The target is the phosphatase tensin-type domain of Saccharomyces cerevisiae TEP1, a probable phosphatidylinositol 3,4,5-trisphosphate 3-phosphatase.

Target sequence: KTKNDIGLRLDISYILVNLIVCSYPVNTYPKLLYRNSLDDLILFLTVYHGKGNFRIFNFRGEKEDSDYKDNDLIGIAAKFESKDFEIQELRSTLINDGKIPISPIDLETRTLVEEETNNVICERIGWLDHFPPPFELLEEIVDGIENYLSVSKNRVAVLHCRMGKGRSGMITVAYLMKYLQCPLGEARLIFMQARFKYGMTNGVTIPSQLRYLRYHEFFITHE

Starting minibinder: MEEEILKEYKEALEKAKTIEEYHEVMDNFFEKLMKMDAPEGRKLFLEMISEGDDLLRKFLKEENQ

Folding the sequences together gives this model.
Amino acid sequence: KTKNDIGLRLDISYILVNLIVCSYPVNTYPKLLYRNSLDDLILFLTVYHGKGNFRIFNFRGEKEDSDYKDNDLIGIAAKFESKDFEIQELRSTLINDGKIPISPIDLETRTLVEEETNNVICERIGWLDHFPPPFELLEEIVDGIENYLSVSKNRVAVLHCRMGKGRSGMITVAYLMKYLQCPLGEARLIFMQARFKYGMTNGVTIPSQLRYLRYHEFFITHE
Amino acid sequence: MEEEILKEYKEALEKAKTIEEYHEVMDNFFEKLMKMDAPEGRKLFLEMISEGDDLLRKFLKEENQ
Repeated sequence: KTKNDIGLRLDISYILVNLIVCSYPVNTYPKLLYRNSLDDLILFLTVYHGKGNFRIFNFRGEKEDSDYKDNDLIGIAAKFESKDFEIQELRSTLINDGKIPISPIDLETRTLVEEETNNVICERIGWLDHFPPPFELLEEIVDGIENYLSVSKNRVAVLHCRMGKGRSGMITVAYLMKYLQCPLGEARLIFMQARFKYGMTNGVTIPSQLRYLRYHEFFITHE
Repeated sequence: MEEEILKEYKEALEKAKTIEEYHEVMDNFFEKLMKMDAPEGRKLFLEMISEGDDLLRKFLKEENQ
């Protein structure tokens, strides 16, 4: 974890300007001592990307009593709704300091965000750790991410599993392959370099996950 | 021809008793699909992978025990 410009320590990585990978956030002790704070993650996303401009894709299929619930997210969103003025002031400061880029699209997207009828903050699409997803689910997730992101350039997708490495890495690589047309090897390198120090880990290393990425490559290049 | 390939695949999968044998089956038939015309190979792949998904999960669970 490293501190950001608003003093939050989060284990997150921007793979693309609109694609974030992180480890599983929590809101209870003792895991709060060493894992991402769910509160801090939502605050970060709200400040840096704006209310309504992010969606969490949760790939964790194993369940624990300490796992965050949908009501936790709703409660955190409501808390930050009541603090919207303070959040917008902080956001303006960051924009003035060059910490958040502003584009002409940012001004237009407030209207687009208000037009969306269902503000789904989190999609739970979990499967077991160290397994690939069923192949059709892999394709559905990748397309679902693009469908969400394509509505507005202000939108960000936040992918997590347990550690933000294997399952999230697999989906990240598959997305880069299909929608940025990166070859498999290049996509793996992009994820590895963005998520880890060079040479410390290889990111997507589970053989069955790599096999499914080769199947994904076949599938998207044989349309 | 596609029905024959699918039949051979299903028979080979039923004979696979280890994850190594499973991978050999998948590699062999995937190579055949790569040589087919794109629409036909892609369609056949979707029919094959559904059954392959289930068997892979079975072998991975056994490997972790």

All the structures and binding outcomes here are computed, and none has been measured.

The starting binder is our first reference. Phe30Leu trims a helix 2 residue that rests on the target's Tyr215 and Phe218. Upon this swap, the complex is predicted to form about as readily. Leucine reaches both rings, so an aliphatic side chain seems adequate here, though the reference keeps Phe30.

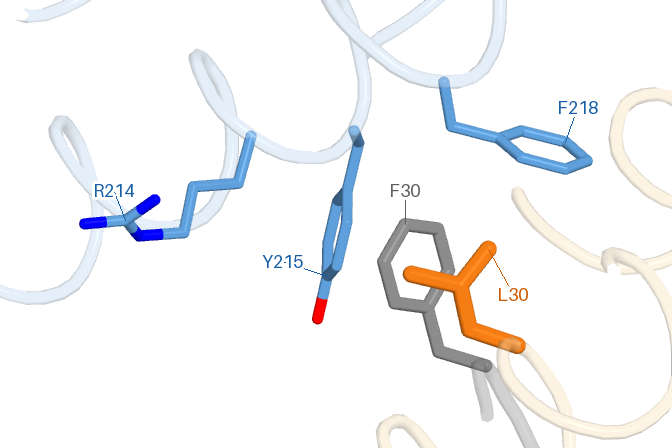
Phe30Leu beside target Arg214, Tyr215 and Phe218, with the old side chain gray, the new one orange and target residues blue. Only one of the repeated predictions is pictured each time, with dashes for its possible hydrogen bonds; the text counts only contacts that most of the models share.

Consider His23Asn, where helix 2 leans on target Arg211. Predicted affinity is essentially unchanged, and the reference stands. Asparagine lies against the same arginine, suggesting that the histidine ring is dispensable.

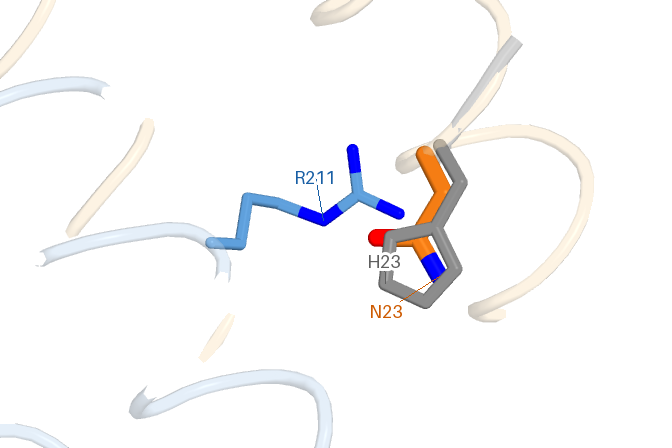
His23Asn beside target Arg211.

Phe45Met replaces a helix 3 ring set among target Phe135, Tyr215 and Phe218. Modelled binding worsens, so Phe45 stays. Methionine keeps those partners and adds target Phe219, but binder Phe30 and Ala38 lose contacts. A rigid ring probably fills this aromatic patch better than a flexible chain.

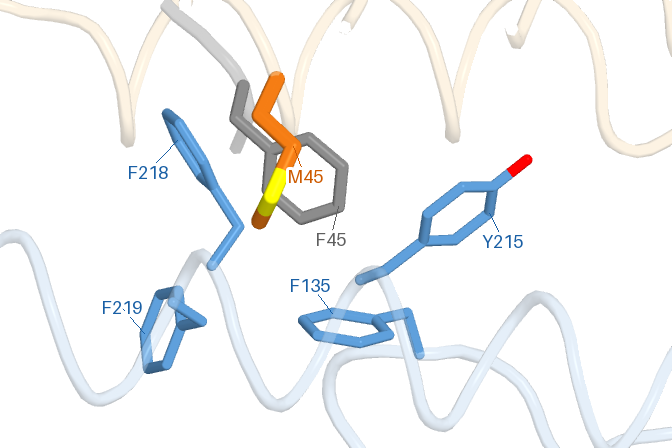
Phe45Met among target Phe135, Tyr215, Phe218 and Phe219.

In Leu33Met/Pro39Tyr/Arg57Leu/Lys61Ile, the first two positions only graze target Phe218 and His222, respectively. Binder Arg57 and Lys61 both touch target Phe131, and the arginine also meets Pro134 and hydrogen-bonds to the backbone of Pro132 and Pro133 in that loop. Together the swaps greatly loosen predicted binding and are dropped. Leu57 retains only Phe131. The lost hold on the loop is a plausible cause, although no swap is isolated.

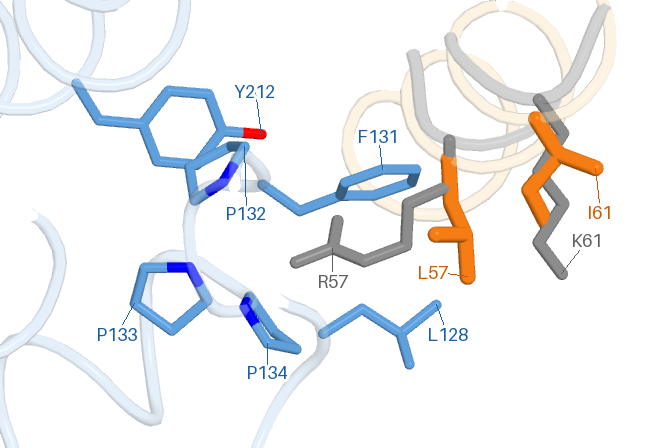
Arg57Leu/Lys61Ile along the target loop from Phe131 to Pro134.

Leu56Tyr enlarges a helix 3 residue lying against target Pro132 and Tyr212. With this swap, the modelled complex forms more readily, and the design becomes the reference. Tyrosine sits against target Ser208 and Tyr212, while binder Ser50 gains a hydrogen bond to target Glu136. A ring with a polar tip may suit this partly polar surface.

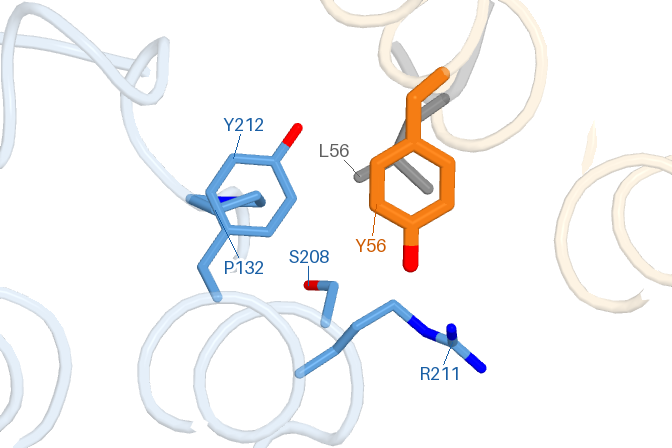
Leu56Tyr near target Pro132, Ser208, Arg211 and Tyr212.

Take Leu33Asn/Ala38Asn/Ile49Met/Leu60Gln. Leu33 skims target Phe218, Ala38 meets target His222, Ile49 lies on target Phe135 and Tyr215, and Leu60 touches target Phe131, Pro132 and Ser208. Computed affinity falls far below that of the reference, which is retained. The binder shifts, with both asparagines off the target, Met49 keeping its partners and Gln60 moving to target Trp127. Making several nonpolar positions polar may unseat the helices.

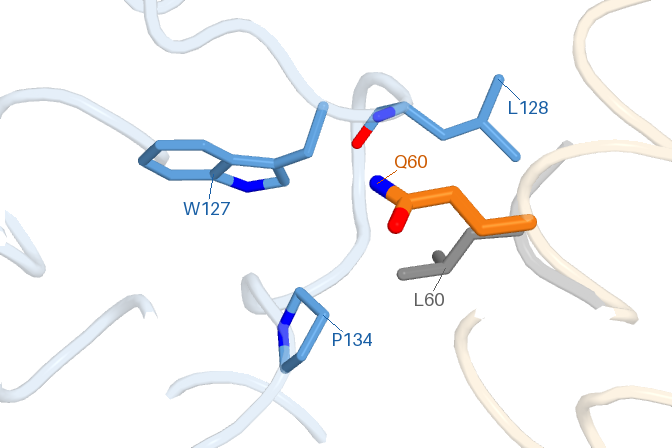
Leu60Gln near target Trp127, Leu128 and Pro134, with the old binder laid onto the new pose.

Ile19Leu/Phe30Leu/Ile49Phe/Tyr56Phe alters Ile19, which has no stable partner, and three residues that between them cover target Phe135, Ser208, Tyr212, Tyr215 and Phe218. Predicted binding worsens sharply, and none is kept. Leu30 loses target Tyr215, Phe56 trades target Ser208 for Pro132, and Phe49 adds target Tyr212. Crowding at position 49 is one possibility, but the effects are entangled.

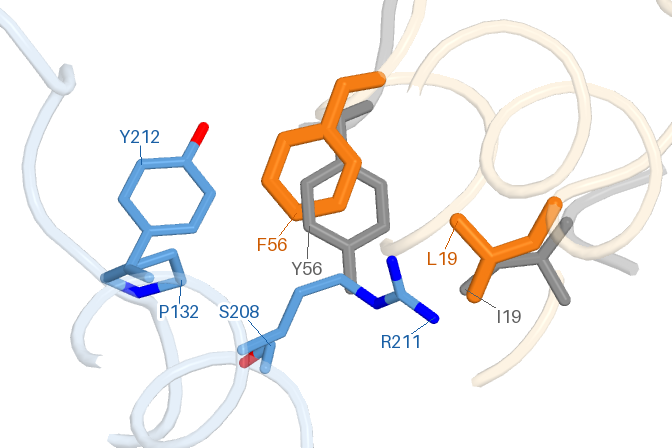
Tyr56Phe/Ile19Leu with target Pro132, Ser208, Arg211 and Tyr212.

Arg57Tyr replaces an arginine that now touches target Pro134 and hydrogen-bonds to the Pro132 backbone. Built into the reference, it loosens computed binding and is set aside. Tyrosine keeps both interactions and adds packing against target Phe131 and Pro132, so the local contacts don't explain the result. Losses elsewhere, at binder Met26, Leu46 and Leu60, may contribute.

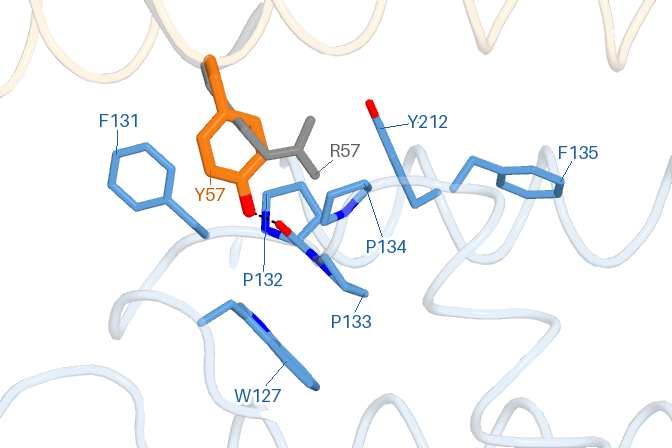
Arg57Tyr beside target Phe131, Pro132, Pro133 and Pro134.

In His23Lys/Gly41Met/Phe45Leu/Asp53Ile, His23 starts against target Arg211, Gly41 at the edge of target Phe218, and Phe45 in the aromatic patch. Asp53 touches target Pro134 and hydrogen-bonds to target Tyr212 and the Phe135 backbone. Upon these swaps, the complex is predicted to form far less readily, and the reference stands. The binder cannot be placed reliably, leaving no new contacts to interpret. Removing both the ring and the hydrogen-bonding carboxylate is a likely reason.

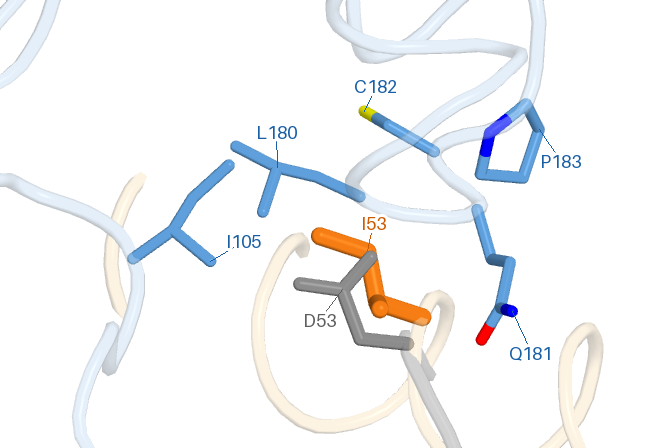
Asp53Ile with target Ile105 and Leu180 to Pro183, the old binder laid onto the new pose.

Consider His23Asn/Met34Asn/Gly41Ala/Arg57Phe. The old residues meet target Arg211 (His23), Phe218 (Met34 and, faintly, Gly41), and Pro132 and Pro134 (Arg57). Predicted affinity rises slightly, and all four swaps enter the reference. Asn23 hydrogen-bonds to Arg211, Asn34 and Ala41 only brush the target, and Phe57 lies along target Pro132, Pro133 and Pro134. Rings stack well on prolines, which may offset the lost backbone hydrogen bond, but the gain belongs to the group.

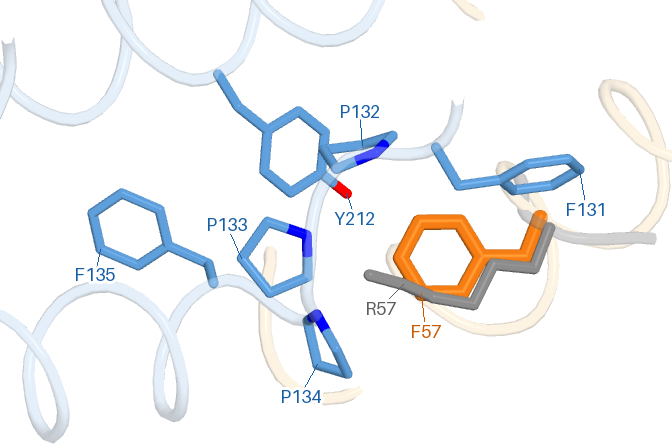
Arg57Phe beside target Phe131 to Phe135 and Tyr212.

Asp53Glu lengthens the helix 3 acid that touches target Pro134 and hydrogen-bonds to target Tyr212 and the Phe135 backbone. Modelled binding improves slightly, making this the reference. Glutamate has the same partners, so perhaps its extra methylene lets it reach them with less strain.

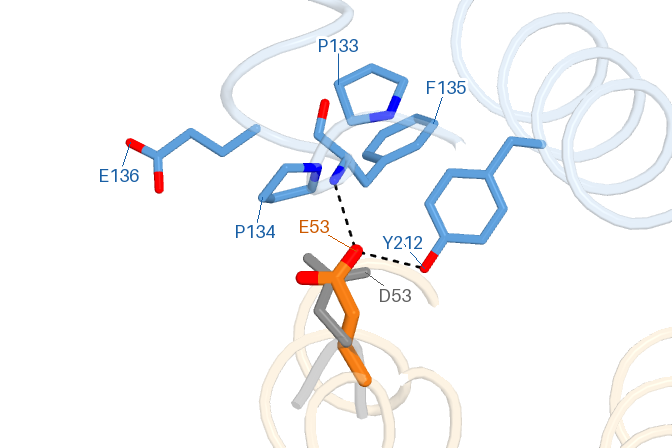
Asp53Glu near target Pro134, Phe135 and Tyr212.

Ala38Asn puts an amide where alanine meets the target's loop residue His222. The swap leaves predicted binding about level and is not adopted. Asparagine touches the same histidine, suggesting there is room to spare at this edge.

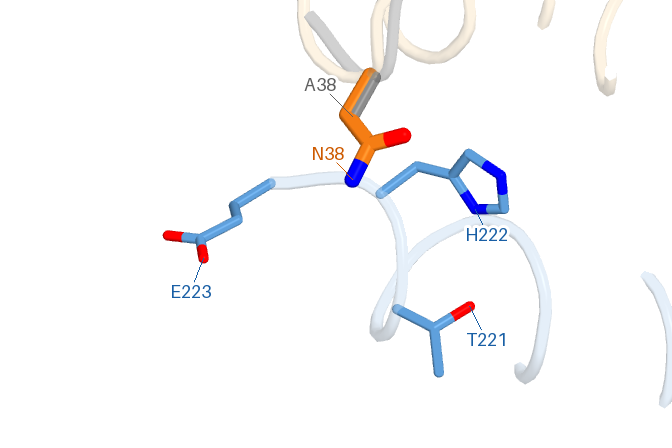
Ala38Asn beside target Thr221, His222 and Glu223.

Phe30Leu/Ala38Asn/Tyr56Phe/Lys61Arg changes the residues facing target Tyr215 and Phe218 (Phe30), His222 (Ala38), Ser208, Arg211 and Tyr212 (Tyr56), and Phe131 (Lys61). With these swaps, the modelled complex forms about as readily, and the reference is unchanged. Phe56 keeps only Tyr212, while the others retain their partners. Since Phe30Leu and Tyr56Phe are tolerated here, Ile49Phe looks more suspect in the earlier design containing both, although the backgrounds differ.

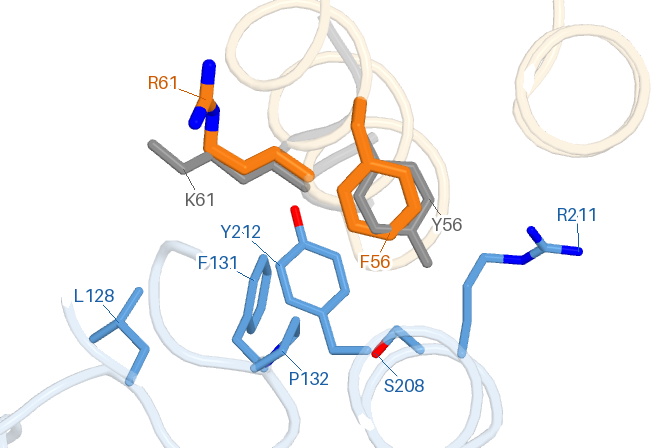
Tyr56Phe/Lys61Arg near target Phe131, Ser208, Arg211 and Tyr212.

Take Arg42Asp, on helix 3, where arginine stretches across target Phe219, His222 and Glu223. Expected affinity is greatly lowered, so Arg42 stays. Aspartate reaches only His222. It probably both forfeits packing and repels Glu223, with which the arginine forms a salt bridge in some designs.

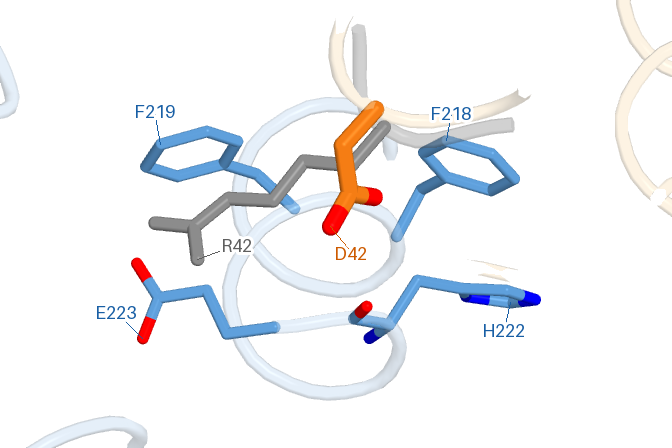
Arg42Asp beside target Phe218, Phe219, His222 and Glu223.

Phe57Tyr adds a hydroxyl to the ring lying on target Pro132 and Pro134. Computed binding holds, and Phe57 is retained. Tyrosine gains target Phe131 and hydrogen bonds to the Pro132 and Pro133 backbone, with no evident benefit. It matches phenylalanine here yet trailed arginine earlier, so a ring need not be the source of the gain that accompanied Arg57Phe.

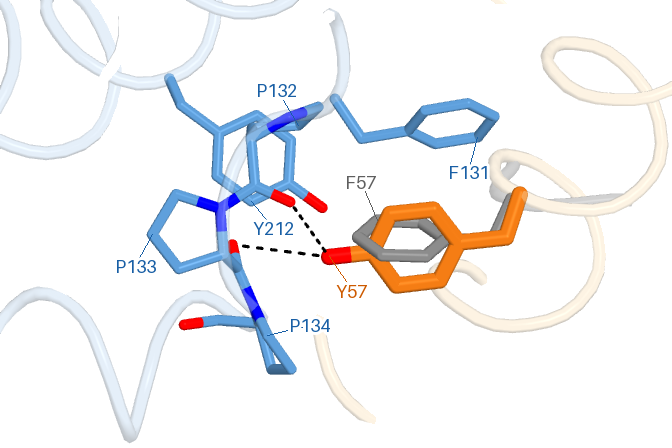
Phe57Tyr beside target Phe131 to Pro134 and Tyr212.

Asp27Glu extends the helix 2 acid that forms a salt bridge with target Arg211. Introduced into the reference, it preserves predicted binding and is not carried forward. The bridge persists, so either length apparently serves.

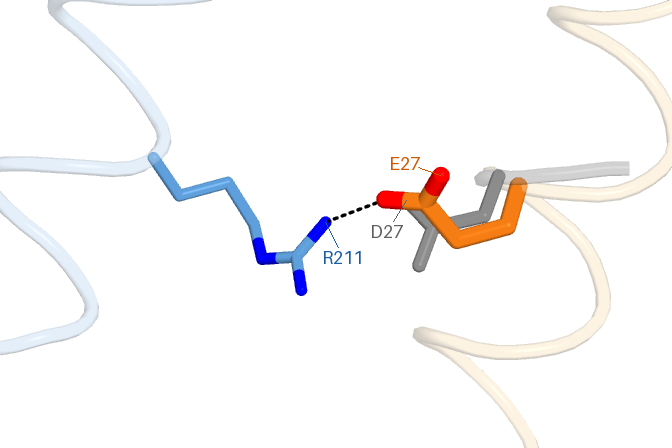
Asp27Glu beside target Arg211.

The best design overall carries His23Asn/Met34Asn/Gly41Ala/Asp53Glu/Leu56Tyr/Arg57Phe. It is predicted to bind far better than the starting binder, through a confidently modelled interface.

Final sequence: MEEEILKEYKEALEKAKTIEEYNEVMDNFFEKLNKMDAPEARKLFLEMISEGEDLYFKFLKEENQ

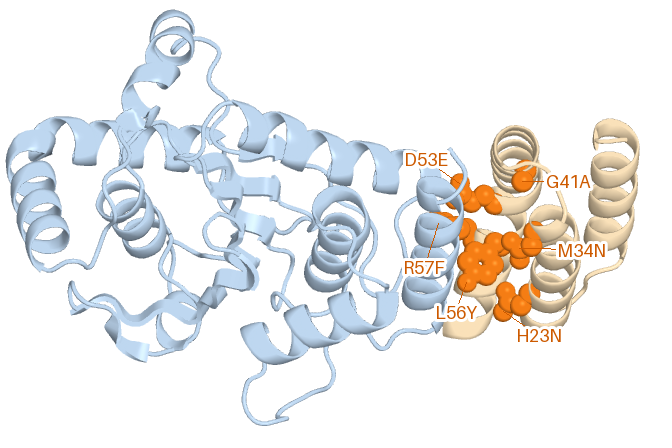
The final complex, with the target pale blue, the binder pale orange and side chains that differ from the start as orange spheres.

The predictions favor a binder that covers the target's Phe135, Tyr215, Phe218 and Phe219 with nonpolar side chains: Phe45, Leu46 and Ile49 from helix 3, supported by Met26, Phe30 and Leu33 from helix 2. Position 45 prefers phenylalanine to methionine, whereas 30 accepts leucine. Around target Tyr212, they favor tyrosine over leucine at binder position 56, the clearest single gain, and a hydrogen-bonding acid at 53, with glutamate slightly ahead.

Toward the edges, the favored binder keeps Arg42 beside target Glu223 and offers target Arg211 an acid at 27 and asparagine or histidine at 23. Position 57 covers the target's proline loop, where phenylalanine and tyrosine do about equally well in the final background. The predictions argue most directly against aspartate at 42. On the weaker evidence of combined swaps, they also discourage aliphatic residues at 53 and 57, a bulky ring at 49 and a polar residue at 60.